# Mutations at the interface between a nanobody and bacterial protein ren

Target, protein ren: MTGKEAIIHYLGTHNSFCAPDVAALTGATVTSINQAAAKMARAGLLVIEGKVWRTVYYRFATREEREGKMSTNLIMGAASQTGRT

Starting nanobody (VHH): ELQLVESGGGLVQAGGSLTVSCAASGFTSDNYLMHWSRQAPGKERELVATILSSGSIHYADTVKGRFTISRDNAKNTLYLQMNSLKPEDTAMYYCARLDYYDGGKRYWGQGTQVTVSG

Predicted structure:
């Protein structure tokens, strides 16, 4: 399973992700997940939801965020969700 | 109108088989994932199986080798074939769909009950 596939599968049942959580669920490596997340974010498919310590949380971009050419604002939030259900 | 409707649930004896279906209507995106999840009383909803529009499939470890997810794109229908059923498979089974190019919208069906006795 590629890092991109792992992210998409994980987000099927979670609203956001961090790389360790996706790795734990899917068996993909944290490195491949981080690389895929960066590529997907640059392509406008993901946005950064927040950061807790050194852990970045992502979610899928909405259509408005993707189509509106939203600048890649880092949304820094202490209340990042852990991806449960 | 966007809809997911599950069917095919019922009572089955341990060791038996059952197929549940999810009819999808109104969806037009080709960039999606669909999944089956289940929830037993007093427990959290858990992922069972996922299929991406690309055809990539993932199973939860608890069902791997016993359950098969598939889809019929011509009928817009998702299937879960469940074999070698156990009492612990008893749950409400939910179909869900997410368009991952519009990532704020996840759709859920109403669920279909699967009860495994014995």
């Amino acid at each position: 399973m590629t890092g991109k596939e792992a992210i998409i599968h994980y987000l099927g049942t979670h609203n956001s992700f961090c790389a360790p959580d996706v790795a734990a669920l899917t068996g993909a490596t944290v490195t491949s997940i981080n690389q895929a997340a960066a590529k997907m974010a640059r392509a406008g498919l993901l946005v950064i939801e927040g950061k807790v310590w050194r852990t970045v949380y992502y979610r899928f971009a909405t259509r408005e965020e993707r189509e509106g050419k939203m600048s890649t604002n880092l949304i820094m939030g202490a209340a990042s969700q852990t991806g449960r259900t | 109108e966007l809809q997911l409707v599950e069917s095919g649930g019922g009572l089955v004896q341990a060791g038996g088989s059952l197929t549940v279906s999810c009819a999808a209507s109104g969806f037009t995106s080709d960039n999606y994932l669909m999944h089956w999840s289940r929830q037993a009383p007093g427990k959290e909803r858990e992922l069972v199986a996922t299929i991406l529009s690309s055809g990539s499939i993932h199973y939860a470890d608890t069902v791997k080798g016993r359950f098969t997810i598939s889809r019929d794109n011509a009928k817009n229908t998702l299937y879960l074939q469940m074999n070698s059923l156990k009492p612990e498979d008893t749950a409400m089974y939910y179909c869900a769909r997410l368009d991952y190019y519009d990532g704020g919208k996840r759709y859920w069906g109403q669920g279909t009950q699967v009860t495994v006795s014995g």

The site joined two parts of the target: an N-terminal helix bearing E5, I8, H9, G12 and T13, and a neighbouring patch formed by L45, F60, A61, R63 and R66. The nanobody's CDR1 and CDR2 loops faced the helix, while CDR3 reached across to the patch. Residues are numbered sequentially along each chain, without an antibody numbering scheme.

All structures and effects on binding were computed, not measured. Each step mutated the best design so far, initially the starting nanobody, and mutations were carried forward only where stated.

## Step 1: L33N

The predicted effect of L33N in CDR1 was negative. Leucine had rested against target I8 and G12, whereas the variant could not be placed reliably. Asparagine is probably too polar for this nonpolar spot on the helix.

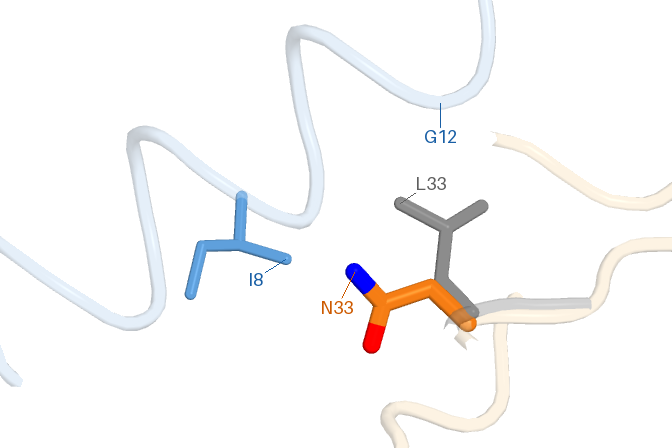
L33N laid onto the earlier pose, with the old side chain gray, the new one orange, and target I8 and G12 blue. Only one of the repeated predictions is pictured each time, with dashes for its possible hydrogen bonds; the text follows the consensus of the predictions, so the two can differ.

## Step 2: T50Q

T50Q in CDR2 had a strongly positive predicted effect and was carried forward. Threonine had simply packed against target H9, while glutamine hydrogen-bonded to both its side chain and its backbone. The longer side chain likely brought an amide, able to donate and accept hydrogen bonds, within reach of both.

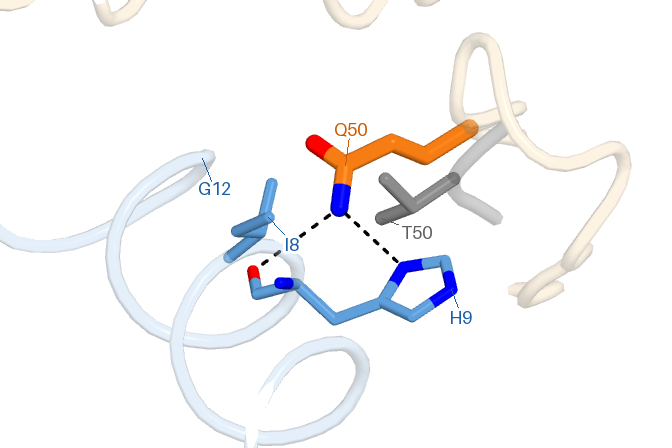
T50Q with target I8, H9 and G12.

## Step 3: Y101N

Y101N in CDR3 was predicted to be about neutral and was not kept. Tyrosine had lain against target L45 and R66. Asparagine lost L45 but still touched R66 and hydrogen-bonded to it, so polar contact may have offset the reduced packing.

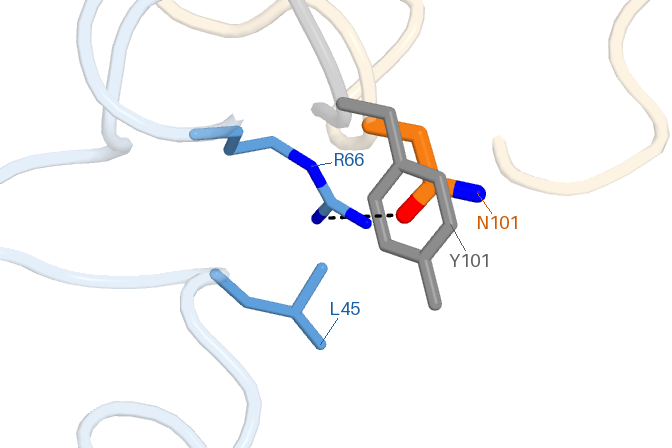
Y101N with target L45 and R66.

## Step 4: S56T

For S56T in CDR2, the predicted effect was negative. Serine had touched target E5 and H9 and hydrogen-bonded to H9. Threonine bonded to E5 instead and left H9, while binder H35 gained a hydrogen bond to the backbone of target G12. The new bonds apparently did not make up for the lost hold on H9.

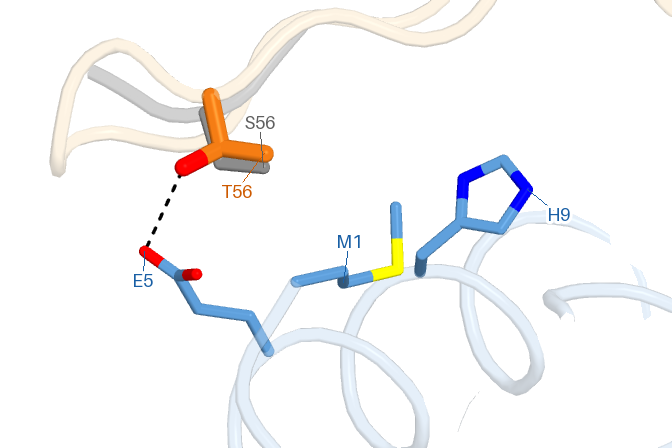
S56T with target M1, E5 and H9.

## Step 5: L52G/G103L

Together, L52G in CDR2 and G103L in CDR3 had a strongly negative predicted effect. Binder L52 had covered target E5, I8 and H9, and G103 had made a main-chain hydrogen bond with target A61. No dependable pose emerged. Lost packing at 52, added bulk at 103, or both could have been responsible.

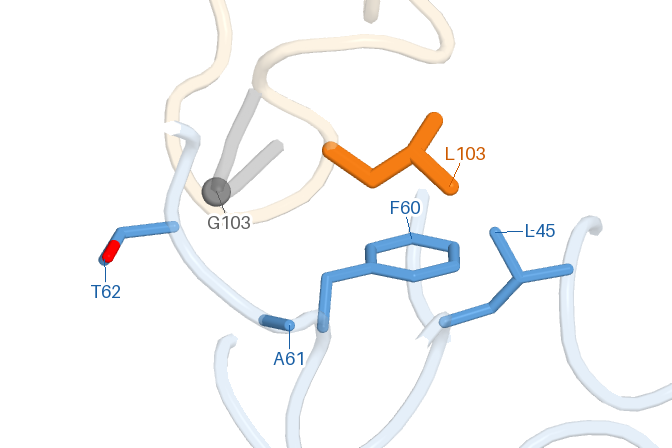
G103L with target L45, F60, A61 and T62.

## Step 6: D30E/Q50T

The prediction for D30E/Q50T was strongly negative. Binder D30 in CDR1 had no persistent target contact, whereas Q50 had hydrogen-bonded to target H9. The variant's placement was uncertain. Since Q50T undid step 2, it probably sufficed to explain the loss; the role of D30E remained unknown.

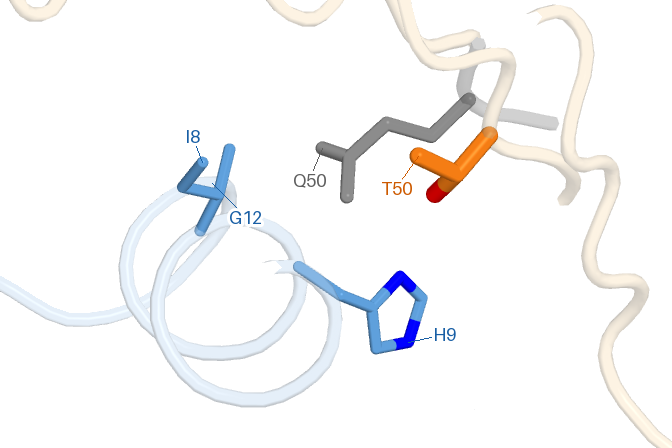
Q50T with target I8, H9 and G12.

## Step 7: Y100F

Y100F in CDR3 gave a negative predicted effect. Phenylalanine preserved tyrosine's packing against target I8 and F60, but elsewhere binder S54 lost its hydrogen bond to target E5. The local contacts did not explain the result, and removing the hydroxyl may have acted indirectly.

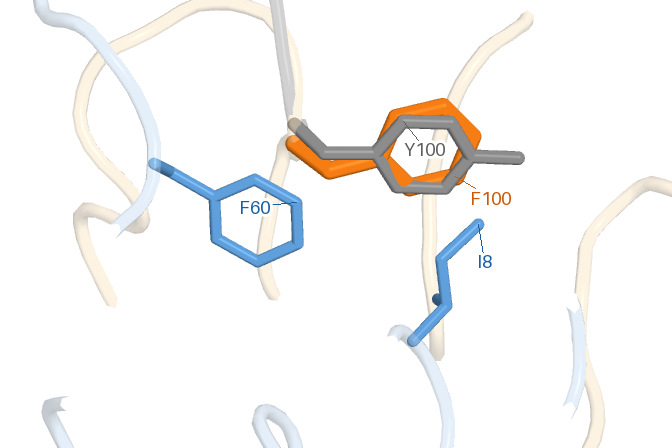
Y100F with target I8 and F60.

## Step 8: S54D

S54D in CDR2 was predicted to have a large negative effect. Serine had hydrogen-bonded to target E5, and the variant had no well-defined pose. A charged aspartate side chain cannot donate that bond and would probably repel the glutamate.

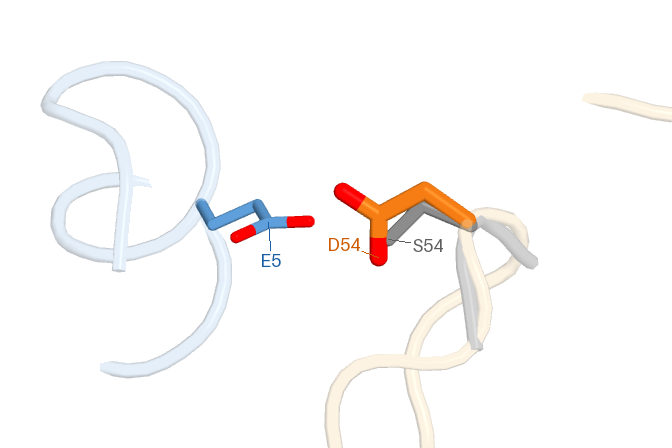
S54D laid onto the earlier pose, with target E5.

## Step 9: L33Y/Q50L

Combining L33Y and Q50L produced a strongly negative predicted effect. Binder L33 had contacted target I8 and G12, and Q50 had bonded to target H9; the new complex was too uncertain to interpret. Tyrosine may have crowded the helix, and leucine lacks glutamine's hydrogen-bonding amide, but their contributions could not be separated.

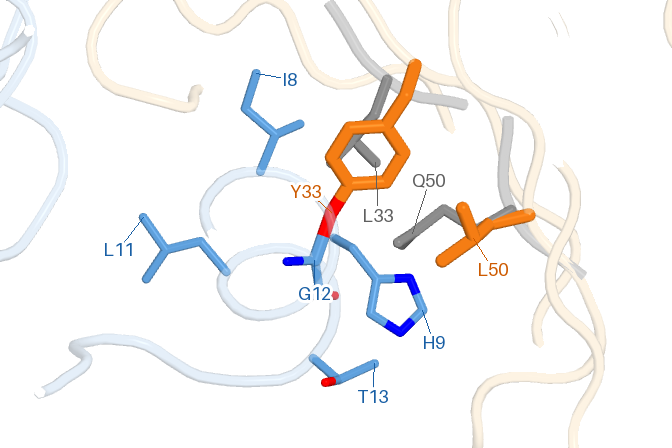
L33Y/Q50L with target I8, H9, L11, G12 and T13.

## Step 10: S56T/I57T

The predicted effect of S56T/I57T in CDR2 was strongly negative. As in step 4, binder T56 bonded to target E5 and gave up H9. Position 57 lost its glancing contact with H9, and binder S54 lost its bond to E5. The drop exceeded that of S56T alone, suggesting that I57T added to the cost, perhaps by shifting the loop.

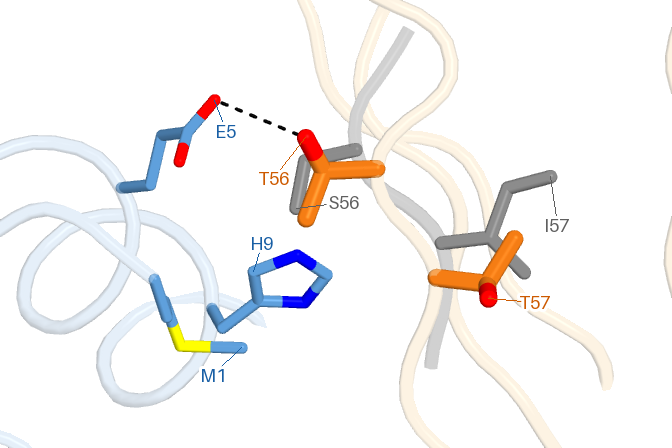
S56T/I57T with target M1, E5 and H9.

## Step 11: Y101F

Y101F left predicted binding essentially unchanged, and tyrosine was retained. Both rings packed against target L45 and R66, so the hydroxyl appeared dispensable. Together with Y101N, this suggested a tolerant position.

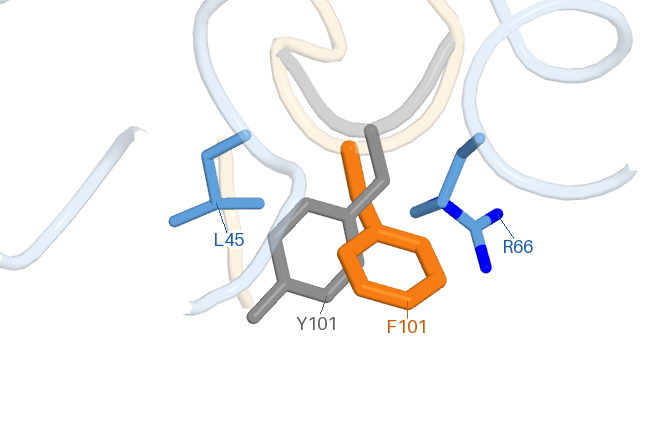
Y101F with target L45 and R66.

## Step 12: L33H

With L33H, the predicted effect was strongly negative. Leucine's fit against target I8 and G12 gave way to an unreliable pose. Histidine is more polar and rigid than leucine, and this result, like L33N, pointed to a preference for an aliphatic side chain.

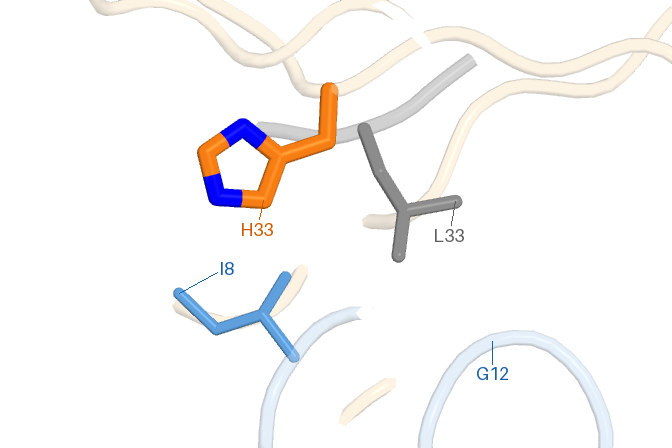
L33H with target I8 and G12.

## Step 13: G103L

G103L alone had a large negative predicted effect. Glycine had bonded backbone to backbone with target A61, whereas the leucine variant found no convincing placement. Such a close approach may require glycine's small size or flexibility. This mutation could by itself account for a loss like that in step 5.

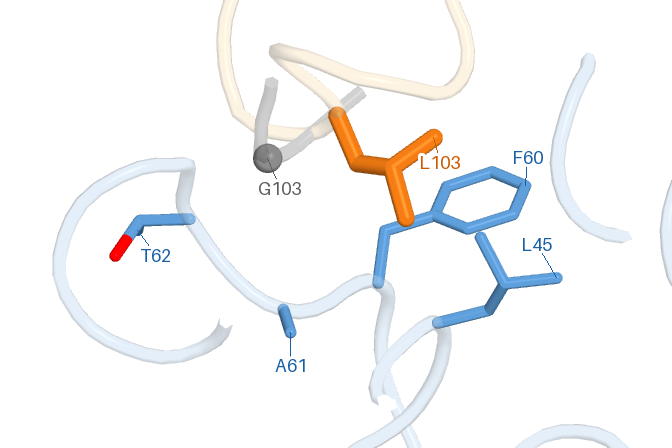
G103L laid onto the earlier pose, with target L45, F60, A61 and T62.

## Step 14: L52F/L98V

L52F/L98V was strongly negative in its predicted effect. Binder L52 had packed against target E5, I8 and H9, and L98 in CDR3 against target F60. The variant's contacts could not be trusted. Both mutations kept nonpolar character, suggesting a problem of shape at either or both positions.

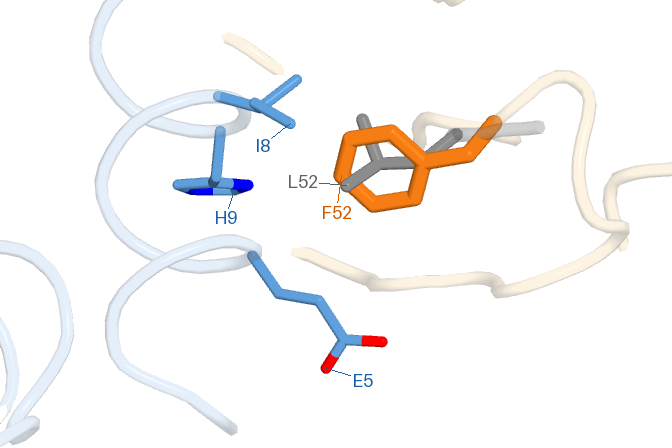
L52F from the L52F/L98V variant, with target E5, I8 and H9.

## Step 15: L52F

On its own, L52F had a strongly negative predicted effect, so L98V was not needed for a large loss. The pose was again unresolved. The space against target E5, I8 and H9 probably suited a branched leucine better than a larger, flat ring.

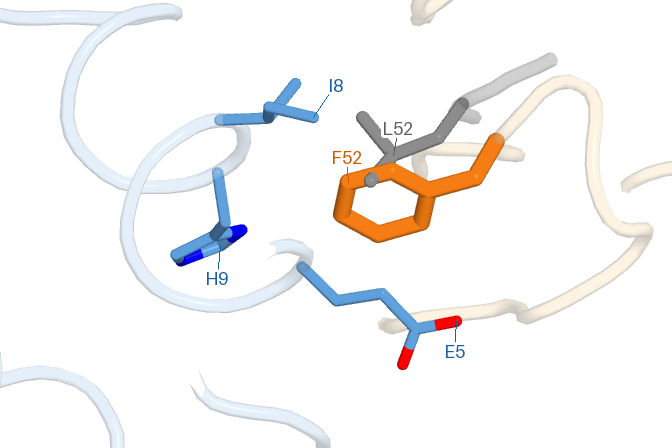
L52F with target E5, I8 and H9.

## Step 16: G103H

For G103H, the prediction was strongly negative. Histidine rested against target R63, but the main-chain hydrogen bond to target A61 was gone. As inferred for leucine, adding a side chain probably kept the two backbones apart.

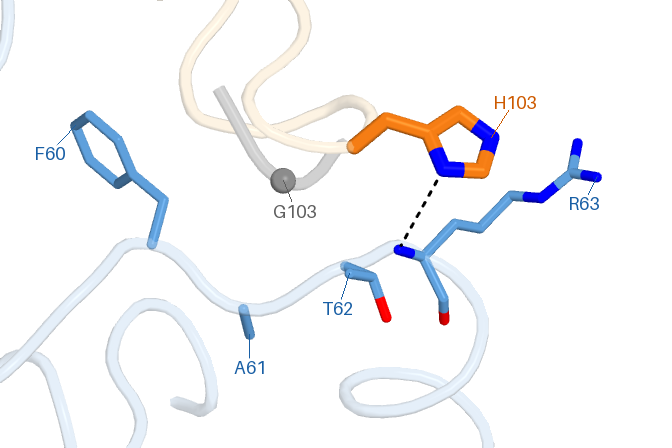
G103H with target F60, A61, T62 and R63.

## Step 17: Y100D

Y100D brought a large negative predicted effect. Tyrosine had spanned target I8 and F60, linking the two parts of the site, and the variant lacked a credible pose. Aspartate removed the ring and would put a charge against nonpolar surface, plausibly explaining why it fared worse than phenylalanine.

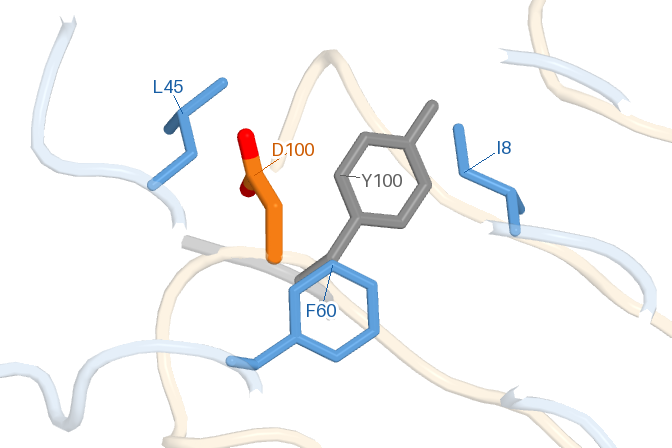
Y100D with target I8, L45 and F60.

## Step 18: H58F

The predicted effect of H58F in CDR2 was positive, and it joined T50Q in the best design so far. Phenylalanine kept histidine's packing against target H9 and also reached target L25. The more hydrophobic ring likely suited that leucine and extended the nonpolar contact.

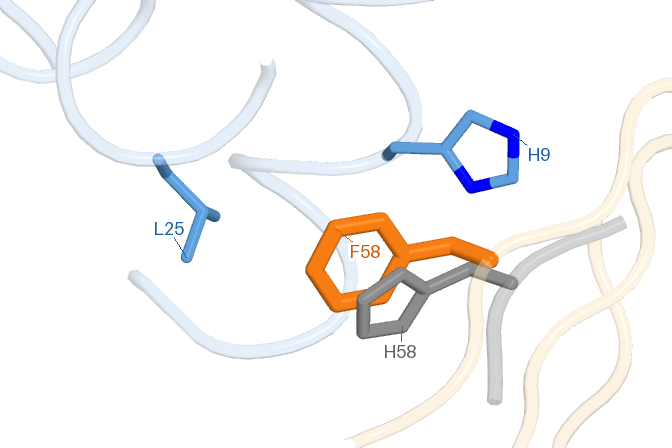
H58F with target H9 and L25.

## Step 19: N31Y/S53D

N31Y in CDR1 and S53D in CDR2 together had a positive predicted effect, and both were kept. Neither position made lasting contact with the target before or after. The contacts therefore did not explain the gain, and neither mutation could be credited alone.

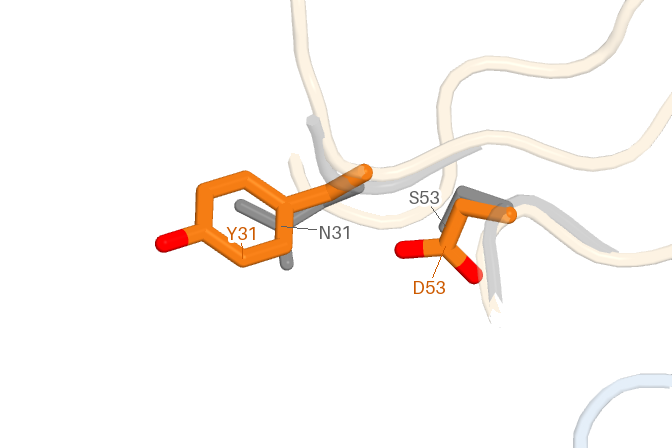
N31Y/S53D, with no target residue near enough to be drawn.

## The resulting design

The best design overall carried N31Y/T50Q/S53D/H58F: ELQLVESGGGLVQAGGSLTVSCAASGFTSDYYLMHWSRQAPGKERELVAQILDSGSIFYADTVKGRFTISRDNAKNTLYLQMNSLKPEDTAMYYCARLDYYDGGKRYWGQGTQVTVSG

Relative to the start, the combined predicted effect was strongly positive, although confidence in the modelled interface was only moderate.

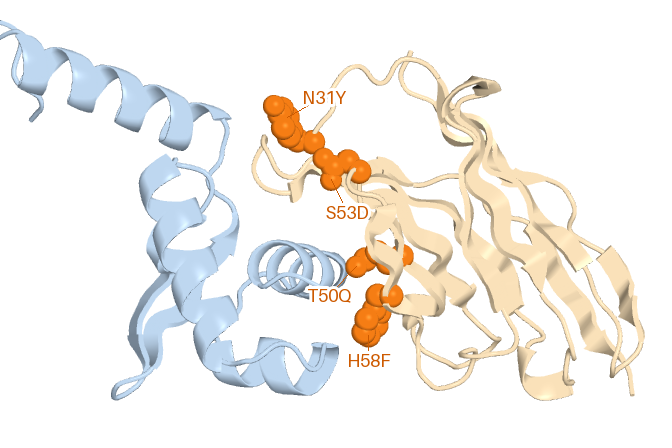
The final complex, with the target pale blue, the binder pale orange and the side chains of N31Y/T50Q/S53D/H58F as orange spheres.

## What this target wants from a binder

Along the target's N-terminal helix, the predictions favor surrounding H9 with binder Q50 and S56 for hydrogen bonds and F58 for packing that extends to target L25. They favor leucines at binder positions 33 and 52 against target I8, and a small hydrogen-bond donor, S54, facing target E5.

In CDR3, they favor tyrosine at 100 across target I8 and F60, and glycine at 103 for the backbone bond to target A61. Position 101 accepted tyrosine, phenylalanine or asparagine. The final model also held a salt bridge from binder D102 to target R63, a hydrogen bond from binder R106 to the backbone of target G12, and packing of binder L47 against target T13, though these positions were never varied. Binder Y31 and D53 were favored as a pair, for unknown reasons.

The predictions argue against polar replacements at binder position 33, an aromatic ring at 52, aspartate at 54 or 100, threonine at 50 or 56, and added bulk at 103.